# Antibody Fv design against a DUF6876 domain-containing protein

The target is a DUF6876 domain-containing protein from Arsenicibacter rosenii.

Target sequence: MTPAEKADHLTKELRRFTGTVTWFRHILFPKYLYTEGVRFLAEEAEAYWLIEMIFAFQTKPVIRNAGYFQAWDLIVHDNKTATLTCENGNCDLVFTHHLTFTDFPLPKVKMFFIHDTLLLTSEY

Starting Fv, numbered sequentially along each chain: VH: QVQLVQSGAEVKKPGSSVKVSCKASGGSLEASIISWVRQAPGQGLEWMGGIMPILDTTNYAQKFQGRVTITADESTSTAYMELSSLRSEDTAVYYCARASHFSTKDSPNDFLAIDIWGQGTTVTVSS VL: QSALTQPASVSASPGQSITISCTGTSSDVGDYDSVSWYQQHPGKAPKLLIFDNSYRPSGVSHRFSGSKSGNTASLTISGLQAEDEADYYCSSLLVGFTFVFGTGTKVTVL

Predicted structure:
Amino acid sequence: MTPAEKADHLTKELRRFTGTVTWFRHILFPKYLYTEGVRFLAEEAEAYWLIEMIFAFQTKPVIRNAGYFQAWDLIVHDNKTATLTCENGNCDLVFTHHLTFTDFPLPKVKMFFIHDTLLLTSEY
Amino acid sequence: QVQLVQSGAEVKKPGSSVKVSCKASGGSLEASIISWVRQAPGQGLEWMGGIMPILDTTNYAQKFQGRVTITADESTSTAYMELSSLRSEDTAVYYCARASHFSTKDSPNDFLAIDIWGQGTTVTVSS
Amino acid sequence: QSALTQPASVSASPGQSITISCTGTSSDVGDYDSVSWYQQHPGKAPKLLIFDNSYRPSGVSHRFSGSKSGNTASLTISGLQAEDEADYYCSSLLVGFTFVFGTGTKVTVL
Repeated sequence: MTPAEKADHLTKELRRFTGTVTWFRHILFPKYLYTEGVRFLAEEAEAYWLIEMIFAFQTKPVIRNAGYFQAWDLIVHDNKTATLTCENGNCDLVFTHHLTFTDFPLPKVKMFFIHDTLLLTSEY
Repeated sequence: QVQLVQSGAEVKKPGSSVKVSCKASGGSLEASIISWVRQAPGQGLEWMGGIMPILDTTNYAQKFQGRVTITADESTSTAYMELSSLRSEDTAVYYCARASHFSTKDSPNDFLAIDIWGQGTTVTVSS
Repeated sequence: QSALTQPASVSASPGQSITISCTGTSSDVGDYDSVSWYQQHPGKAPKLLIFDNSYRPSGVSHRFSGSKSGNTASLTISGLQAEDEADYYCSSLLVGFTFVFGTGTKVTVL
């Protein structure tokens, strides 16, 4: 399967997650939960690091002060660098982080962090 | 898929230091948990310490406190372990290893276990 | 000093079952919630067999099973085969990302 075919397949599979009945707890960040869709993404894209980054960044004052709703957007650039951003509930950009390398298989993904729970936008 | 490639074998004199590198390929070190584990000839596995770079946090086994320093350089995706004041008892194979996440459909809990290991670096301390 | 104690060696004939124990030696080790098991053949890095006391990663034979009761975790190898001859280690995740390894058990297939 080519990288483009894998990306197309993963994109189609992610759309199946429109809600969750099971919530998962991260062992290092037990205050936080994530959904079935987020776990599928993390497993299929080898991207538990993305969940961990978002949860670790909750210790930053600018993130803590963003309120109960955060929009997290990962954009992967052609040179295999990436930009991870956080917007608050008013669409204000409050945080930007640059990754020097990633092999994340999608050109972008967006997730919500709502009341200490990480979910796919399709699950909202 | 992350692979861990370590620096080559070293021969050192007592009292000196060694610094072993561990380069991650196919992934990022920032959110990784990298452990260092050694194994003396004919002996068991011994956890020395670990680092989670995104939290800027290191933990060391009590036995190695004051002699071991673990660092990471995210720009090169490389972790380092430096062991000082070497003695002959420090002769061992030194592994870097990454914890992986494991979960099951039947459990709401996420779990971490060391799963991805470097090839090992032999350090020999002799006069 | 946190330590997990294992028997030094265990042996059995092909087709038999063996059980390797892993016991905490202090009250803080007695608080370990989650035990992992590793297999190591000579000259190789360890391989993960069991995580979180009883779960097998994908690709690990169902002949390996794990359990925990009180301060003692157990690894059982059923239907023992020649390739099961190796060293076996338990490990526990302590607070944060601190790991500890057991003393190791040499398994011999007679």

All structures and the effects of all substitutions are inferred from computational predictions, not measured.

1. The first mutant carries heavy-chain I54L and D110W. In the starting design, Ile54 rests against target Met53, Ala56 and Phe57, while Asp110 hydrogen-bonds to target Tyr34 and pairs backbone to backbone with Arg25. Predicted affinity is lower. The mutant cannot be placed reliably on the target, so contacts offer no explanation.

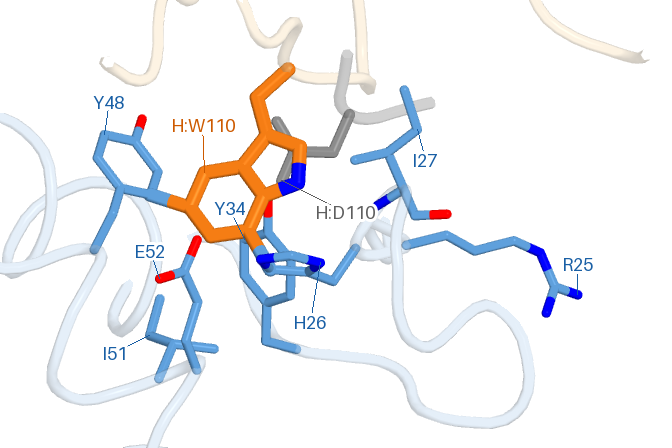
Heavy-chain D110W, with the old side chain gray, the new one orange and target residues, including Arg25, Tyr34 and Tyr48, blue. The close-ups each come from a single predicted structure, whose polar contacts are dashed; some don't hold up in repeat predictions, and the text doesn't count them.

2. Heavy-chain A31V and D110T change an alanine lying against target Trp49 and the aspartate bonded to Arg25 and Tyr34. Predicted affinity is about the same, and the starting design stays. Val31 additionally reaches target Met53. Thr110 keeps the backbone bond but trades Tyr34 for contact with Tyr48, so gains and losses may cancel.

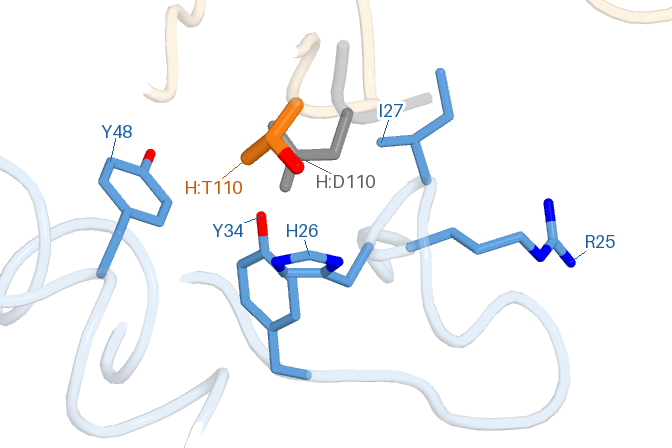
Heavy-chain D110T beside target Arg25, Tyr34 and Tyr48.

3. Heavy-chain G27R and F111V come with light-chain L93V. Gly27 grazes target Phe101 and Asp103, Phe111 grazes target Ile27, and Leu93 sits against that same isoleucine. The mutant has lower predicted affinity. No dependable binding arrangement emerges, leaving the cause open.

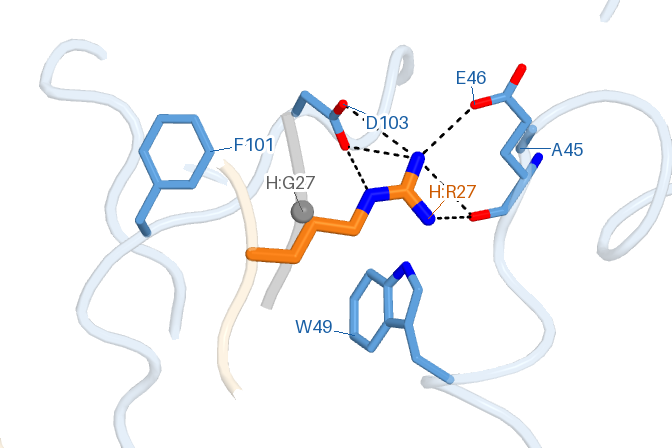
Heavy-chain G27R near target Trp49, Phe101 and Asp103.

4. Heavy-chain G27K and S28R put positive charges into CDR-H1, where Gly27 skims target Phe101 and Asp103, and Ser28 skims Met53. Predicted affinity falls, and the modelled complex is too uncertain to interpret. Both mutants replacing Gly27 fare worse, so the loop may need its flexibility, though neither isolates it.

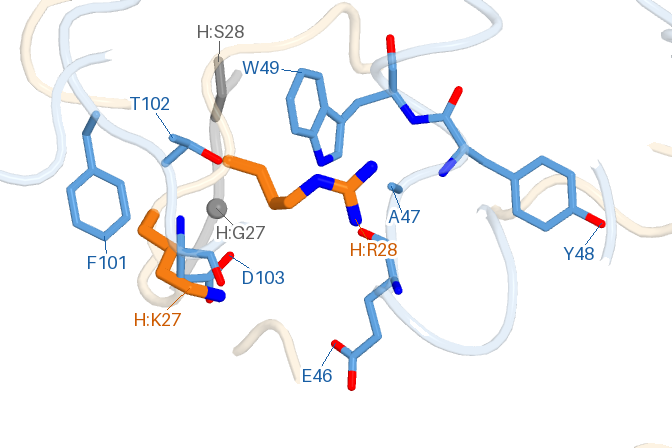
Heavy-chain G27K and S28R, overlaid on the earlier design's pose, near target Trp49, Phe101 and Asp103.

5. Heavy-chain A31V is paired with T104R. Ala31 touches target Trp49, and the Thr104 backbone hydrogen-bonds to target Arg39. Predicted affinity is higher, making this the best design so far. Val31 spans Trp49, Glu52 and Met53 on a target helix, and Arg104 keeps the backbone bond. Heavy-chain Glu30 loses its contact with target Met53, and Ser103 its bond to target Tyr48. Fuller coverage of the helix may help, but A31V brings no net gain in mutant 2, so neither substitution earns sole credit.

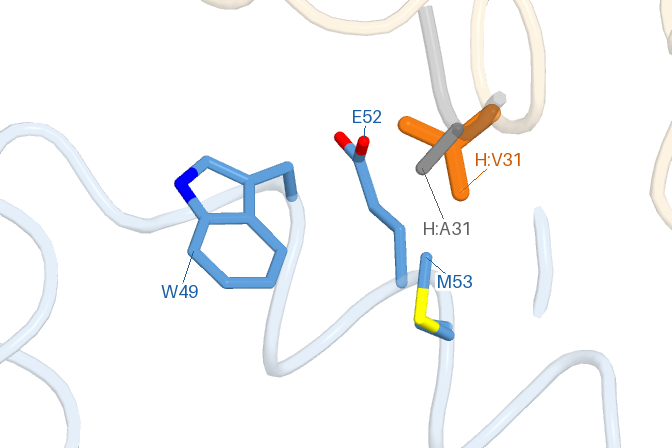
Heavy-chain A31V with target Trp49, Glu52 and Met53.

6. Heavy-chain H101T and light-chain G96P alter a histidine nestled against target His26 and Tyr48 and a glycine just within reach of target Leu28. Predicted affinity is much higher, and both are carried forward. Thr101 keeps the Tyr48 contact and hydrogen-bonds to target His26 and Glu52, while heavy-chain Asp110 gains contact with His26. A compact hydroxyl side chain seems to suit this polar spot. Pro96 still only brushes Leu28 but may stiffen its loop.

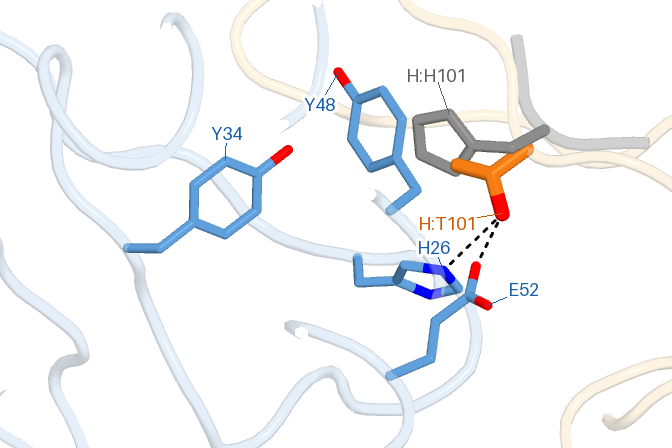
Heavy-chain H101T among target His26, Tyr48 and Glu52.

7. This mutant combines heavy-chain S103P with light-chain P96L. Ser103 hydrogen-bonds to target Glu43 and Tyr48, and Pro96 lightly touches target Leu28. The result is lower predicted affinity. Pro103, having no hydroxyl, makes neither bond, a plausible cause, and Leu96 finds no lasting contact. Heavy-chain Ser107, Asp110 and Leu112 also lose contacts with target Arg39, His26 and Ile27, respectively.

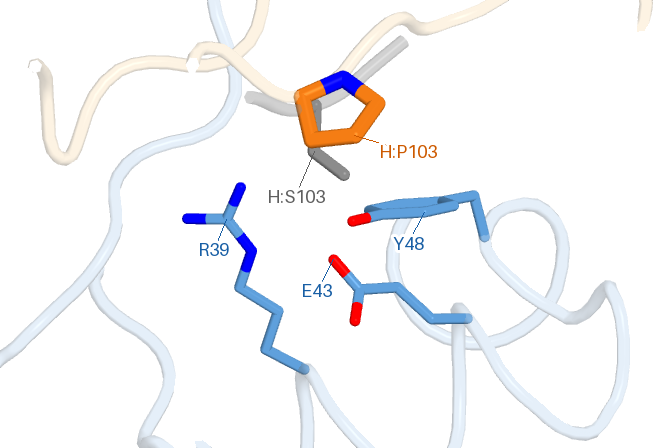
Heavy-chain S103P near target Arg39, Glu43 and Tyr48.

8. Heavy-chain R104L and L112Y change the arginine whose backbone bonds to target Arg39 and a leucine lying on target Ile27 and Leu28. Predicted affinity drops sharply. The backbone bond survives, Tyr112 adds contact with target His26, and heavy-chain Asp110 gains a bond to target Tyr48. However, heavy-chain Met52 and Leu55 come away from target Leu28 and Phe29. The larger ring may shift the binder off this hydrophobic patch.

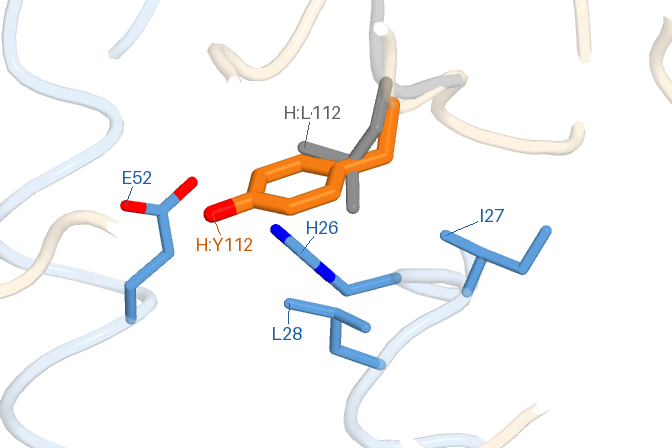
Heavy-chain L112Y beside target His26, Ile27 and Leu28.

9. Heavy-chain V31Q and D110W accompany light-chain P96D. Val31 covers target Trp49 and Met53, and Pro96 grazes Leu28. Asp110 bonds to target Arg25 and Tyr34, touches His26 and forms a salt bridge with Arg39. Predicted affinity is far lower. Gln31 exchanges Met53 for a bond to the backbone of target Phe101, while Asp96 remains peripheral. Trp110 reaches target Ala42, Tyr48 and Ile51 but gives up Arg25 and Arg39. Its bulk may displace the binder, since heavy-chain Ile33 and Met52 also lose target Leu28.

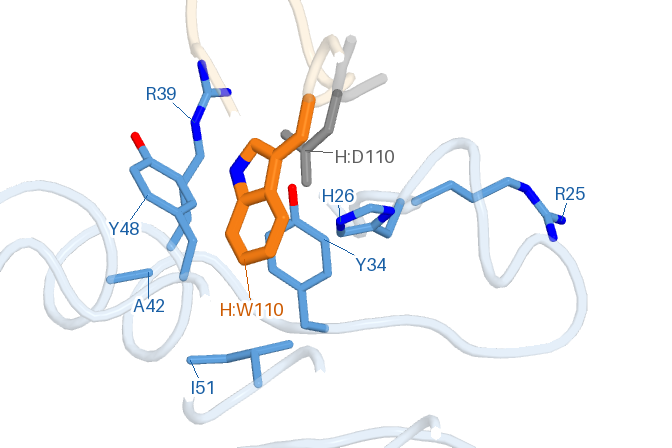
Heavy-chain D110W among target Arg25, Tyr34, Arg39 and Tyr48.

10. Heavy-chain S28T, P108R and D110S are made together. Ser28 has no stable contact, Pro108 touches target Phe24 and pairs with the Arg25 backbone, and Asp110 engages target Arg25, His26, Tyr34 and Arg39. Predicted affinity rises, and all three join the best design so far. Thr28 meets target Trp49, and Arg108 adds Thr22. Ser110 keeps only the Arg25 backbone bond and gains one to the backbone of target Ile27. A small residue may fit closer to this loop, though the three contributions cannot be separated.

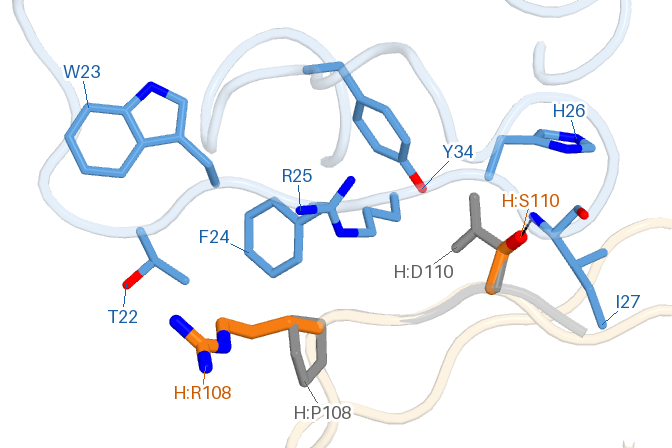
Heavy-chain D110S and P108R along target Thr22, Phe24, Arg25 and Ile27.

11. Heavy-chain R104V and N109E replace the arginine bonded through its backbone to target Arg39 and an asparagine grazing target Arg25. Predicted affinity hardly moves, and neither is kept. Val104 preserves the bond, which needs no particular side chain. Glu109 only skims target Arg25 and Ile27, probably adding little.

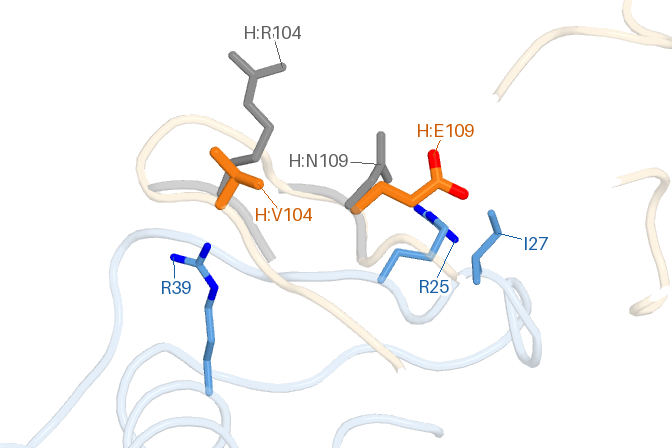
Heavy-chain R104V and N109E near target Arg25, Ile27 and Arg39.

12. Heavy-chain I33V is combined with N109E. Ile33 leans on target Leu28, and Asn109 brushes target Arg25. With predicted affinity essentially unchanged, the best design so far stands. Glu109 forms a salt bridge with Arg25, but the shorter Val33 scarcely reaches Leu28, and the effects may offset each other.

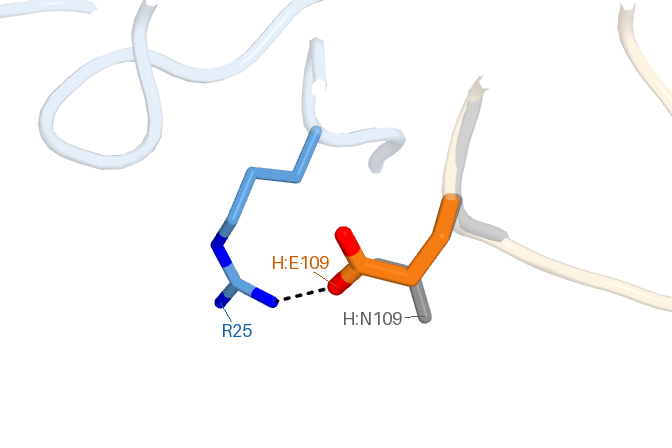
Heavy-chain N109E beside target Arg25.

13. Heavy-chain S103T and R104L alter the serine bonded to target Glu43 and Tyr48 and the arginine bonded to target Arg39. Predicted affinity is lower. Leu104 retains the backbone bond, while Thr103 touches Tyr48 but makes neither of serine's bonds. Its extra methyl may misalign the hydroxyl, although Leu104, also present in mutant 8, could contribute.

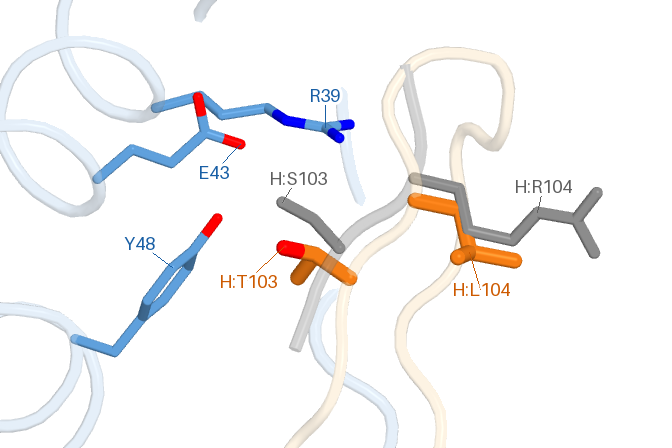
Heavy-chain S103T and R104L with target Arg39, Glu43 and Tyr48.

14. Heavy-chain N109Q and S110Y change the asparagine skimming target Arg25 and the serine bonded to the backbones of target Arg25 and Ile27. A large fall in predicted affinity follows. Gln109 has no steady partner, and Tyr110 bonds to target Tyr34 and Tyr48 in place of those backbones. Heavy-chain Thr101 loses its bond to target His26, and packing around target Ile27 and Phe29 loosens. Like tryptophan, tyrosine appears too large to preserve the backbone pairing.

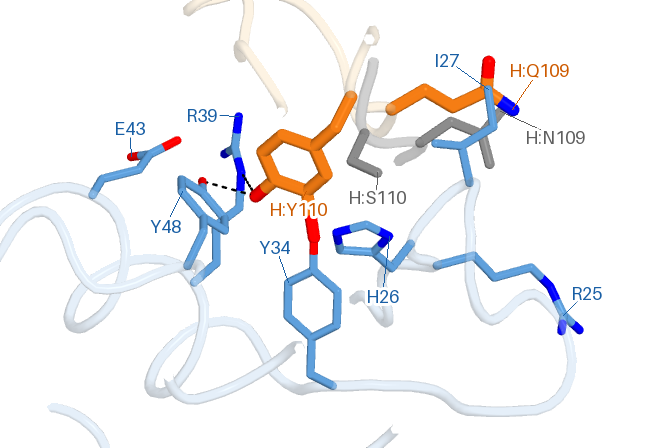
Heavy-chain S110Y and N109Q among target Arg25, Ile27, Tyr34 and Tyr48.

15. This mutant carries heavy-chain S100K, R104V and N109E. Ser100 makes no persistent contact, Arg104 bonds to target Arg39, and Asn109 grazes target Arg25. Predicted affinity stays about level, and none is adopted. Lys100 remains unengaged, Val104 keeps the backbone bond, and Glu109 forms a salt bridge with Arg25. That bridge again brings no net gain, perhaps because water competes for the charges.

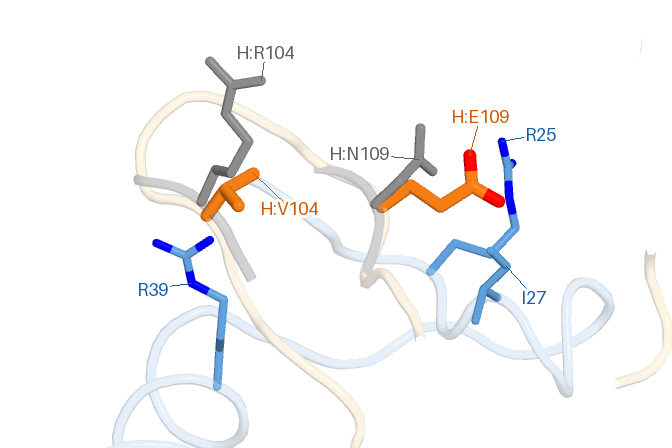
Heavy-chain R104V and N109E with target Arg25, Ile27 and Arg39.

The best design overall is mutant 10, carrying heavy-chain S28T, A31V, H101T, T104R, P108R and D110S with light-chain G96P. Its predicted affinity is much higher than the starting design's, and its interface is modelled with moderate confidence.

Final sequence: VH: QVQLVQSGAEVKKPGSSVKVSCKASGGTLEVSIISWVRQAPGQGLEWMGGIMPILDTTNYAQKFQGRVTITADESTSTAYMELSSLRSEDTAVYYCARASTFSRKDSRNSFLAIDIWGQGTTVTVSS VL: QSALTQPASVSASPGQSITISCTGTSSDVGDYDSVSWYQQHPGKAPKLLIFDNSYRPSGVSHRFSGSKSGNTASLTISGLQAEDEADYYCSSLLVPFTFVFGTGTKVTVL

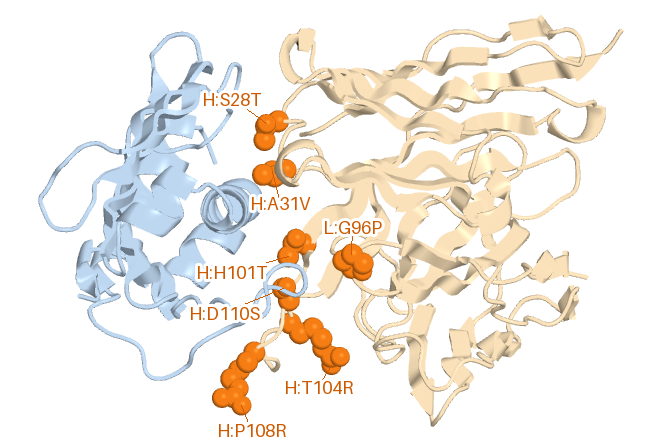
The final complex, with the target pale blue, the binder pale orange and side chains that differ from the start as orange spheres.

The predictions favor a binder whose CDR-H3 follows the target loop from Thr22 to Ile27, with heavy-chain positions 108 and 110 pairing with the Arg25 backbone. Small hydroxyl side chains suit the heavy chain's polar contacts: Thr101 for target His26 and Glu52, Ser103 for Glu43 and Tyr48, and Ser110 for the Ile27 backbone. Heavy-chain position 104 holds target Arg39 through its backbone and appears to accept arginine or valine.

They also favor continuous hydrophobic cover. Heavy-chain Thr28, Val31 and Ile54 lie along the target helix from Trp49 to Phe57, while heavy-chain Ile33, Met52, Leu55 and Leu112 and light-chain Leu93 cover target Ile27, Leu28 and Phe29. Although no substitution is tested alone, the predictions argue against aromatics at heavy-chain 110 or 112, proline or threonine at 103, and long basic residues at 27. New contacts do not appear to repay the loss of backbone pairing or hydrophobic cover.